Researcher: The target's only tryptophan sits on a strand within the site we are discussing. The protein is a DUF393 domain-containing protein from Cyanophyceae, possibly just one domain of it, and the binder is a nanobody.

Target: MSYIVIYDGNCNLCVTLVQVLESIDKGELFEYIPMQDLEKLNQFGITAQDCEMGMILIDGNALECRWQGSDAAEEIGRLLPVGVINSLT

Starting nanobody: EVQLLESGGGLVQPGGSLRLSCAASGRTSNISKQAWFRQAPGKERELVSEIDSDGTINYADSVKGRFTISRDNSKNTLYLQMNSLKPEDTAVYYCNAELGYGRPFYVYWGQGTLVTVSS

In silico complex, binder last:
Amino acid sequence: MSYIVIYDGNCNLCVTLVQVLESIDKGELFEYIPMQDLEKLNQFGITAQDCEMGMILIDGNALECRWQGSDAAEEIGRLLPVGVINSLT
Amino acid sequence: EVQLLESGGGLVQPGGSLRLSCAASGRTSNISKQAWFRQAPGKERELVSEIDSDGTINYADSVKGRFTISRDNSKNTLYLQMNSLKPEDTAVYYCNAELGYGRPFYVYWGQGTLVTVSS
Repeated sequence: MSYIVIYDGNCNLCVTLVQVLESIDKGELFEYIPMQDLEKLNQFGITAQDCEMGMILIDGNALECRWQGSDAAEEIGRLLPVGVINSLT
Repeated sequence: EVQLLESGGGLVQPGGSLRLSCAASGRTSNISKQAWFRQAPGKERELVSEIDSDGTINYADSVKGRFTISRDNSKNTLYLQMNSLKPEDTAVYYCNAELGYGRPFYVYWGQGTLVTVSS
């Protein structure tokens, strides 16, 4: 089971956050897709305009189920191991 | 869950009209937004029109004045009246619904209905 994270690849802060998440997760829980990859966004029915409200998190086992912005960040935190969450706070 | 069933697509000549329908079934009481999207061959899917639960309506600039979104809450059906159709309106049209307002929210799509505008 995995989640899909859609982020702004032209936002330095967003890219840095994704790199940190990727180093922690090691590709086991999250797949990361920059919003600039329009072909992949179309596969999920997501436009670039949808991404204007922030990062999008999609449940890979229930593609209709989504979080965005701070809701996405909070859910990502819930999905990470407890020790990692404590280190980041 | 919500199921969306589109109908009304077809072949029409430039200047013609079509009305698309999208019947919603299932847990429809929590719908926060409904929309029509379209995807032309070789292009990205784009928003055509949307209507939120408060009745606020938005249209893409390319369709303003020609297309009208509406809904019939008694039938749980979303409509798109397309007038003065042009060849560039040729696309697969998708019905879309969002449920909830966050934490999480849910997005559902219909299977699409093809509209071809050609002489």

Numbering runs sequentially along each chain, not by an antibody scheme. How do the two meet?

Modeller: All the structures and binding effects here come from computation, not experiment. The binder's CDR3 loop lies along the strand carrying that tryptophan, W67. Binder F105 and V107 make backbone-to-backbone hydrogen bonds with target R66 and E64, while binder R103 reaches an acidic helix. Each design is compared with the parent, the best design so far.

Researcher: What does R103->Y do?

Modeller: It ranks lower than the starting design, which stays the parent. The arginine forms salt bridges with target D71 and E74, despite the like charge of target R78 nearby. The tyrosine design cannot be placed reliably, and losing that charge pairing is a plausible cause.

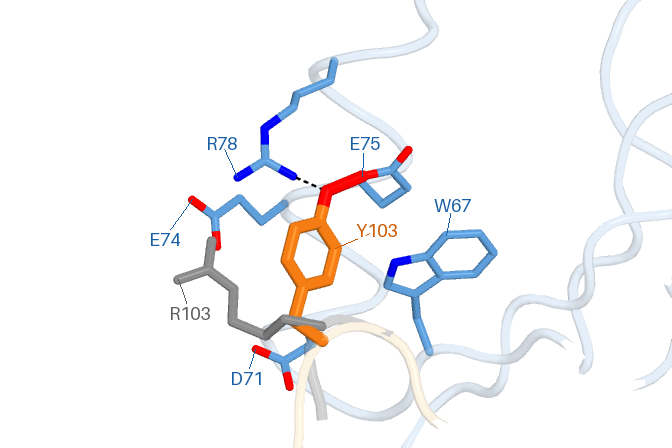
R103->Y near target D71, E74 and R78, with the old side chain gray, the new one orange and target residues blue. Here and below, any dashes link polar atoms that lie close in one sampled model; only those that persist from model to model count as bonds in the text.

Researcher: And D52->P, in CDR2?

Modeller: That is a predicted gain, and it becomes the parent. The aspartate has no lasting contact and the proline only grazes target Q49, but binder E50 now rests against Q49. Proline may stiffen the loop helpfully, or removing a negative charge may suit a surface that carries target D50.

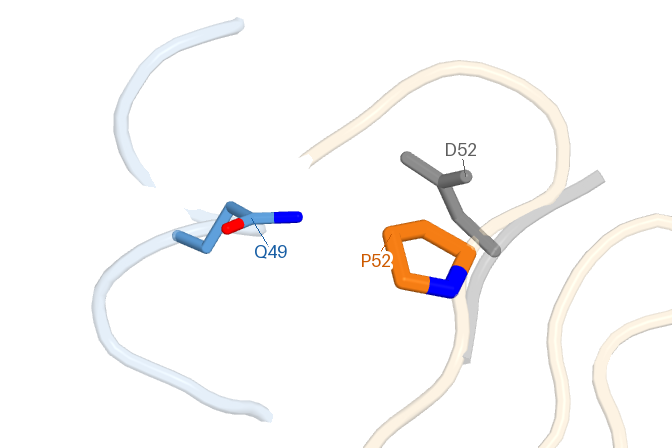
D52->P beside target Q49, with the old binder laid onto the new pose.

Researcher: What about Y106->S in CDR3?

Modeller: A large predicted loss. The tyrosine lies against target E64 and C65, and with serine there is no dependable pose. Such a small side chain probably cannot cover the same surface.

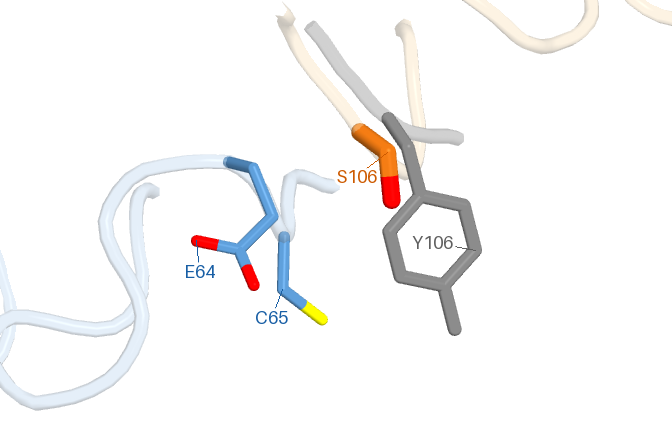
Y106->S by target E64 and C65, with the variant laid onto the parent's pose.

Researcher: How does Y106->N compare with the parent?

Modeller: It ranks far lower, and its placement is uncertain. Asparagine offers hydrogen bonding, but it lacks the broad ring that the parent lays over target E64 and C65.

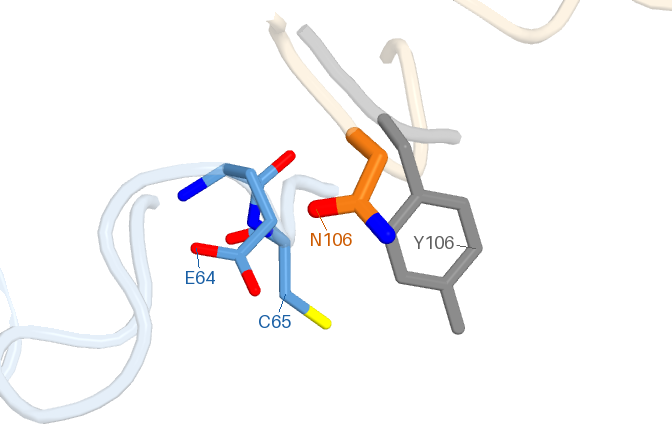
Y106->N by target E64 and C65, with the variant laid onto the parent's pose.

Researcher: And Y106->D?

Modeller: Predicted binding falls steeply, with no settled pose. Aspartate would put a negative charge near target E64, but the neutral replacements also lose heavily, so the missing ring is the simpler explanation.

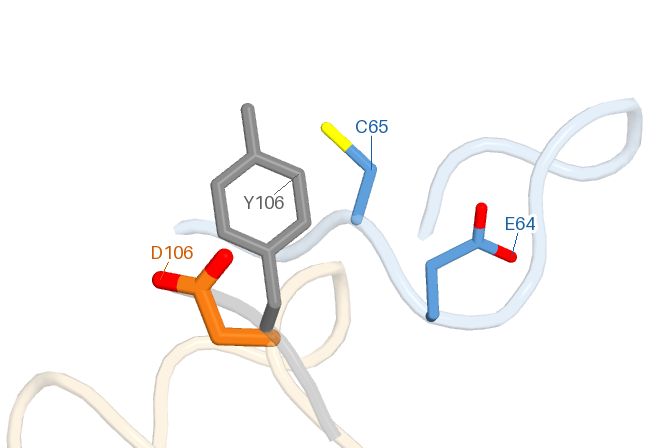
Y106->D by target E64 and C65, with the variant laid onto the parent's pose.

Researcher: What happens with R103->H and Y106->M together?

Modeller: The pair ranks far lower and cannot be positioned with confidence. Histidine is mostly uncharged, so it is unlikely to keep the salt bridges to target D71 and E74. Methionine is hydrophobic but has no flat face for target E64 and C65. Either edit could be responsible.

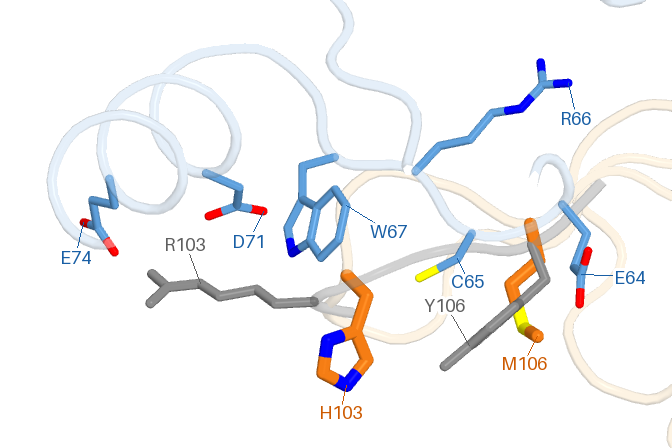
R103->H and Y106->M near target E64, C65, D71 and E74, with the variant laid onto the parent's pose.

Researcher: Take E98->R with F105->Y.

Modeller: This brings a large predicted gain, and both edits are carried forward. Binder E98 sits near the like charge of target D50, whereas the arginine forms a salt bridge with it. Y105 keeps the phenylalanine's backbone bond to target R66 and its contact with R66 and W67.

Elsewhere, binder E50 and T56 gain hydrogen bonds to target Q49, while binder N58 loses its own and binder R45 loses one to target N42. Turning repulsion into attraction is an appealing explanation, though neither edit appears alone.

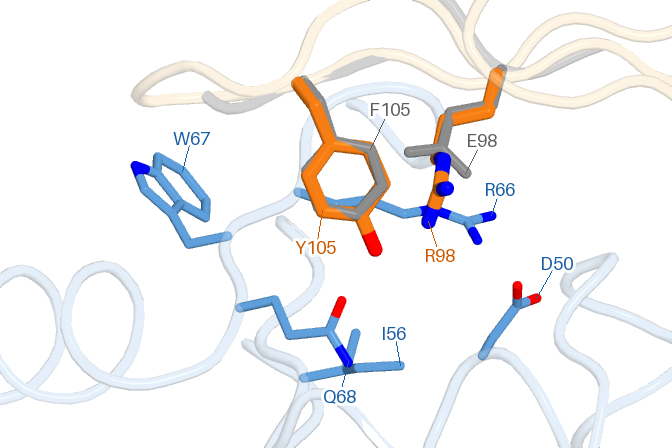
E98->R and F105->Y with target D50, R66, W67 and Q68.

Researcher: From that parent, what do P104->A and Y106->N give?

Modeller: They rank far lower. In the parent, P104 nestles against target C65, R66 and W67. Here the nanobody sits differently, with A104 skimming target Y7, V18, Q19 and E22, and N106 hydrogen bonding to target G9 and N10. Those bonds belong to another pose and are no sign of improvement. Y106->N is already costly alone, so the alanine's share is unclear.

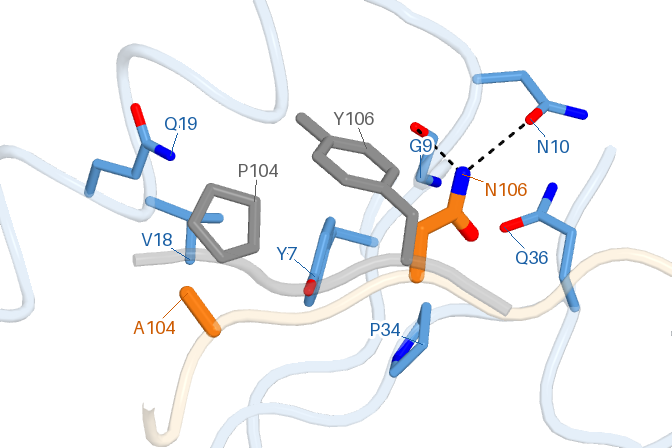
P104->A and Y106->N near target Y7, G9, N10, V18 and Q19, with the old binder laid onto the new pose.

Researcher: How about E50->S, P52->T, N58->H and R98->M?

Modeller: The predicted loss is large. Binder E50 hydrogen bonds to target T47 and Q49, and serine makes no lasting contact. Methionine only brushes target D50, giving up the salt bridge. T52 loses the proline's faint contact with Q49, while H58 stays as marginal as the asparagine.

Binder T56 also loses its bond to Q49, and R103 its bridge to target D71. New bonds from binder K33 to target T47 and binder R45 to target N42 apparently do not compensate.

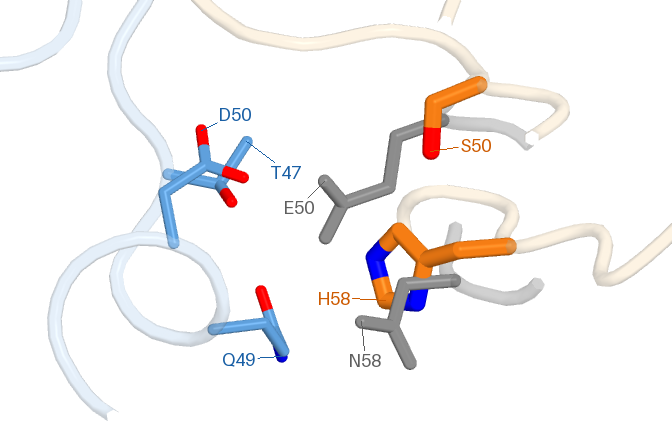
The E50->S and N58->H edits beside target T47, Q49 and D50.

Researcher: And E50->W, P52->D, P104->N and Y105->G?

Modeller: That design ranks far lower, with no trustworthy pose. Tryptophan replaces the polar partner of target T47 and Q49 with a bulky ring, and position 52 loses its proline. In CDR3, both rings lying against target W67 disappear, and glycine may loosen the backbone that pairs with target R66. The blame cannot be divided.

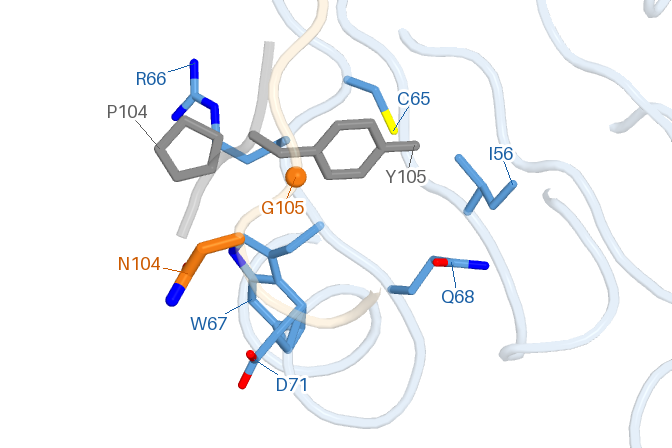
The Y105->G and P104->N edits near target C65, R66, W67 and Q68.

Researcher: What comes of T56->N, L99->V, P104->E and V107->L?

Modeller: A predicted gain, making this the new parent. L107 keeps the backbone bond to target E64 and the contact with R66, and its longer side chain also reaches target G45. N56 preserves the backbone bond to target Q49, and position 99 stays out of contact. E104 touches only target W67, fewer neighbours than the proline has.

Binder K33 gains a hydrogen bond to target T47, and R98 now bonds to target Q68 instead of D50. Binder R103 draws away from target D71 and nearer R78, and Y108 leaves target E64. Leucine's extra reach may help, but no edit is isolated.

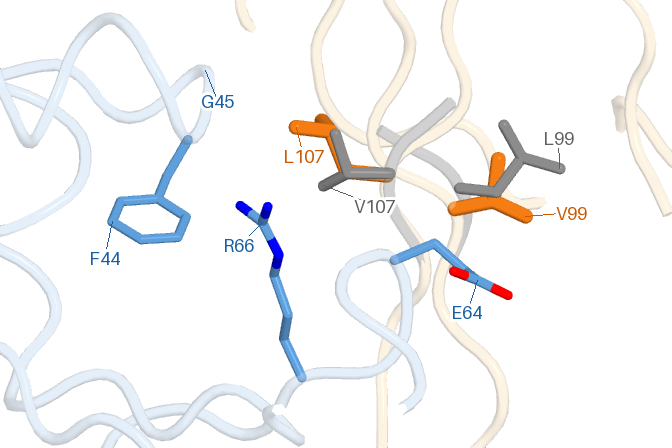
The V107->L and L99->V edits, with target F44, G45, E64 and R66.

Researcher: Now E50->D, N56->T, R98->K and Y105->L?

Modeller: These look conservative, yet they rank far lower and leave the pose unresolved. The shorter aspartate may not reach target T47 and Q49, lysine may miss target Q68, and leucine offers no aromatic face to target R66 and W67. Threonine is the least suspect, since it makes the same backbone bond in an earlier parent.

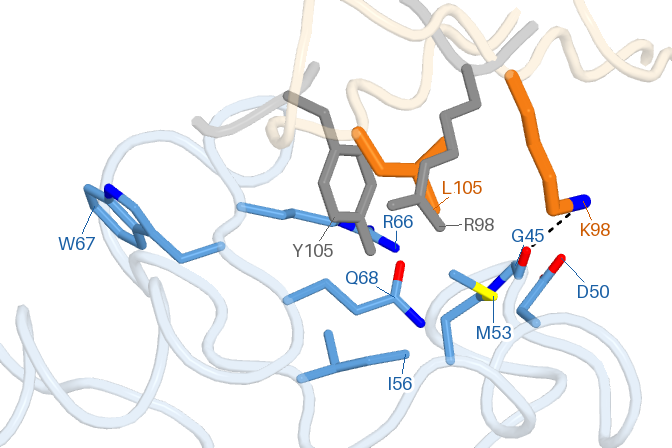
The Y105->L and R98->K edits near target D50, R66, W67 and Q68.

Researcher: What does Y105->P do by itself?

Modeller: It causes a large predicted loss, and no reliable pose emerges. Proline has no backbone NH and restricts the chain's shape, which could disrupt pairing with target R66. It also removes the aromatic ring from R66 and W67, so backbone and side chain may both matter.

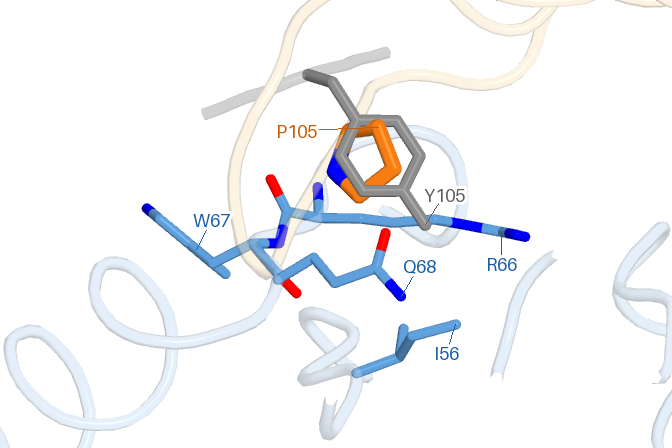
Y105->P near target R66 and W67, with the variant laid onto the parent's pose.

Researcher: And G55->P, N58->P, Y105->Q and L107->K?

Modeller: Far lower in rank, with the binder's position in doubt. G55 and N58 only skim target Q49, but two added prolines could distort CDR2. Glutamine removes the ring at 105, and lysine puts a positive charge where leucine lies against target G45 and the positive R66. Any of these might contribute.

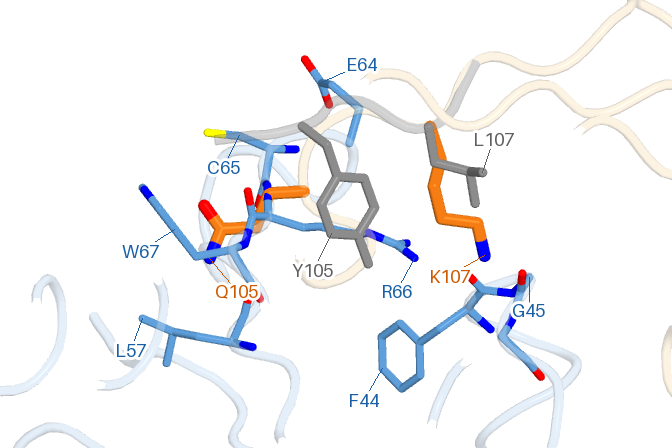
The Y105->Q and L107->K edits near target G45, E64, R66 and W67, with the variant laid onto the parent's pose.

Researcher: What about Q34->E with G102->R?

Modeller: The ranking is essentially unchanged, so the parent stays. Position 34, in CDR1, makes no lasting contact either way. G102 grazes target D71, but the arginine finds no steady partner. A charge near an acidic patch does not necessarily pair with it.

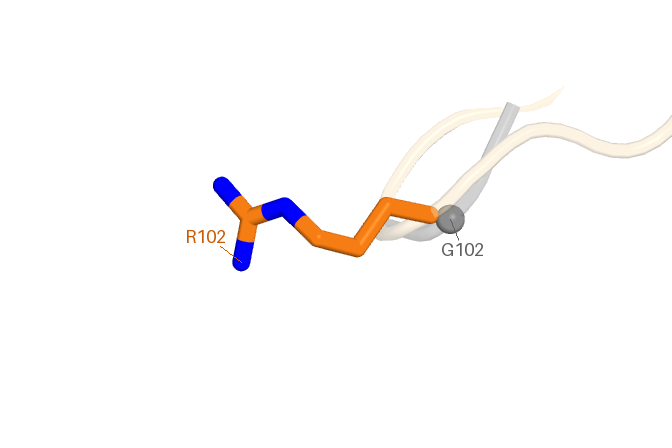
The G102->R edit, with no target residue close enough to be drawn.

Researcher: And Y101->S with G102->R?

Modeller: That combination ranks far lower. Neither residue at 101 holds a target contact, while R102 now leans on target M53. Binder R98 trades target Q68 for D50, and R103 gains a backbone bond to Q68. Binder E104 approaches the like charge of target D71, and binder K33 and E50 lose their packing against target D50 and Q49, respectively.

Since G102->R is tolerated alongside Q34->E, Y101 may help shape the loop, though that is an inference.

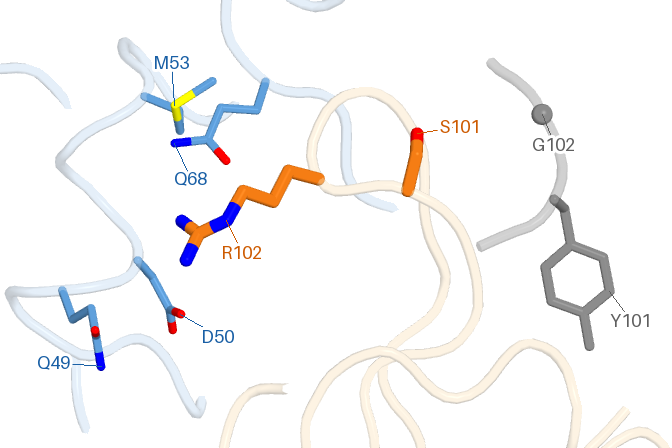
G102->R and Y101->S near target Q49, D50, M53 and Q68, with the old binder laid onto the new pose.

Researcher: How do N56->Q, R98->N, E104->A and Y106->N fare?

Modeller: They give a large predicted loss and no convincing placement. The parent's contacts with target Q49, Q68, W67, E64 and C65 are all at stake. Y106->N could be enough, given its effect alone, so this says little about the other edits.

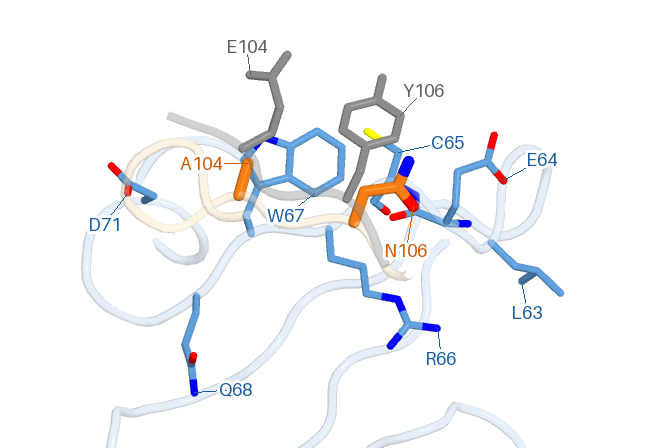
The Y106->N and E104->A edits near target E64, C65 and W67, with the variant laid onto the parent's pose.

Researcher: What is the effect of D54->Y?

Modeller: It ranks far lower, and the pose becomes uncertain. Binder D54 has no lasting target contact, so the contacts do not explain this. The aspartate might support the CDR2 turn.

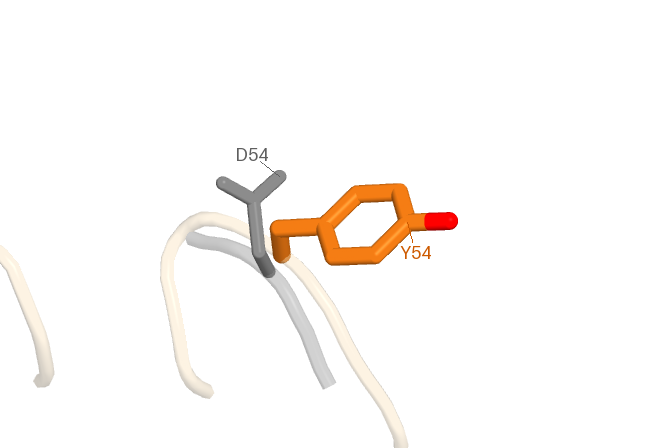
D54->Y laid onto the parent's pose, with no target residue close enough to be drawn.

Researcher: And P52->D, I57->T, R98->E and E104->P?

Modeller: A predicted loss. P104 regains target C65 and R66 alongside W67, and D52 and T57 just brush target Q49. However, E98 gives up the bond to target Q68 and faces the like charge of target D50. Binder K33 and E50 lose hydrogen bonds to target T47 and Q49, respectively, and binder R45 swaps target Q43 for N42. This fits a preference against extra acid near D50, without singling out one edit.

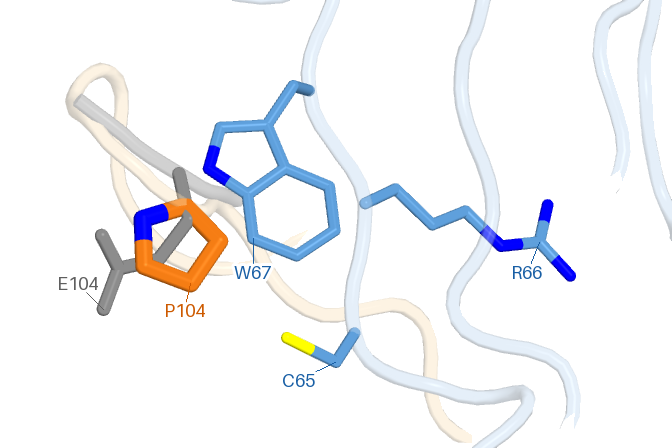
The E104->P edit against target C65, R66 and W67.

Researcher: Which design is best overall?

Modeller: The one combining D52->P, T56->N, E98->R, L99->V, P104->E, F105->Y and V107->L. It ranks far higher than the start, and its predicted interface is confident.

Final nanobody: EVQLLESGGGLVQPGGSLRLSCAASGRTSNISKQAWFRQAPGKERELVSEIPSDGNINYADSVKGRFTISRDNSKNTLYLQMNSLKPEDTAVYYCNARVGYGREYYLYWGQGTLVTVSS

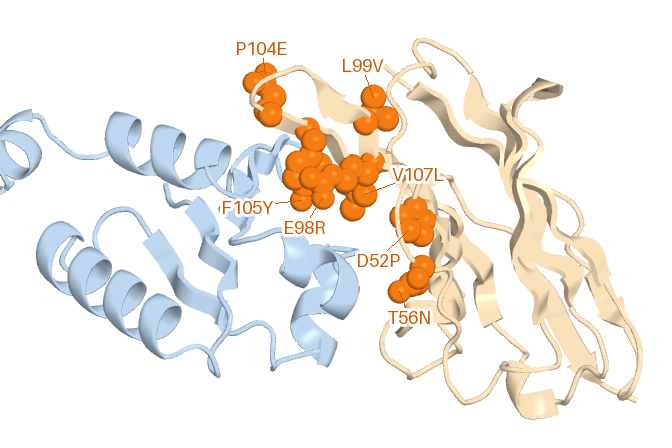
The whole final complex, with the target pale blue, the binder pale orange and side chains that differ from the start as orange spheres.

Researcher: So what does this target want from a binder?

Modeller: The predictions favor a CDR3 whose backbone pairs with target E64 and R66, with an aromatic ring at binder 105 against R66 and W67, tyrosine at 106 over E64 and C65, and a hydrophobic side chain such as leucine at 107. They favor arginine at binder 103 for the acidic helix and at 98 near target D50 and Q68, although 98 is never edited alone.

Around target T47, Q49 and D50, the best design uses binder K33, E50 and the backbone of N56 as polar partners, with proline at 52. Framework residues F37 and W109 cover target G45.

The predictions argue against small polar residues at binder 106, proline at 105 and acids at 52 or 98. They also suggest care with D54 and perhaps Y101, which seem to matter without holding the target directly.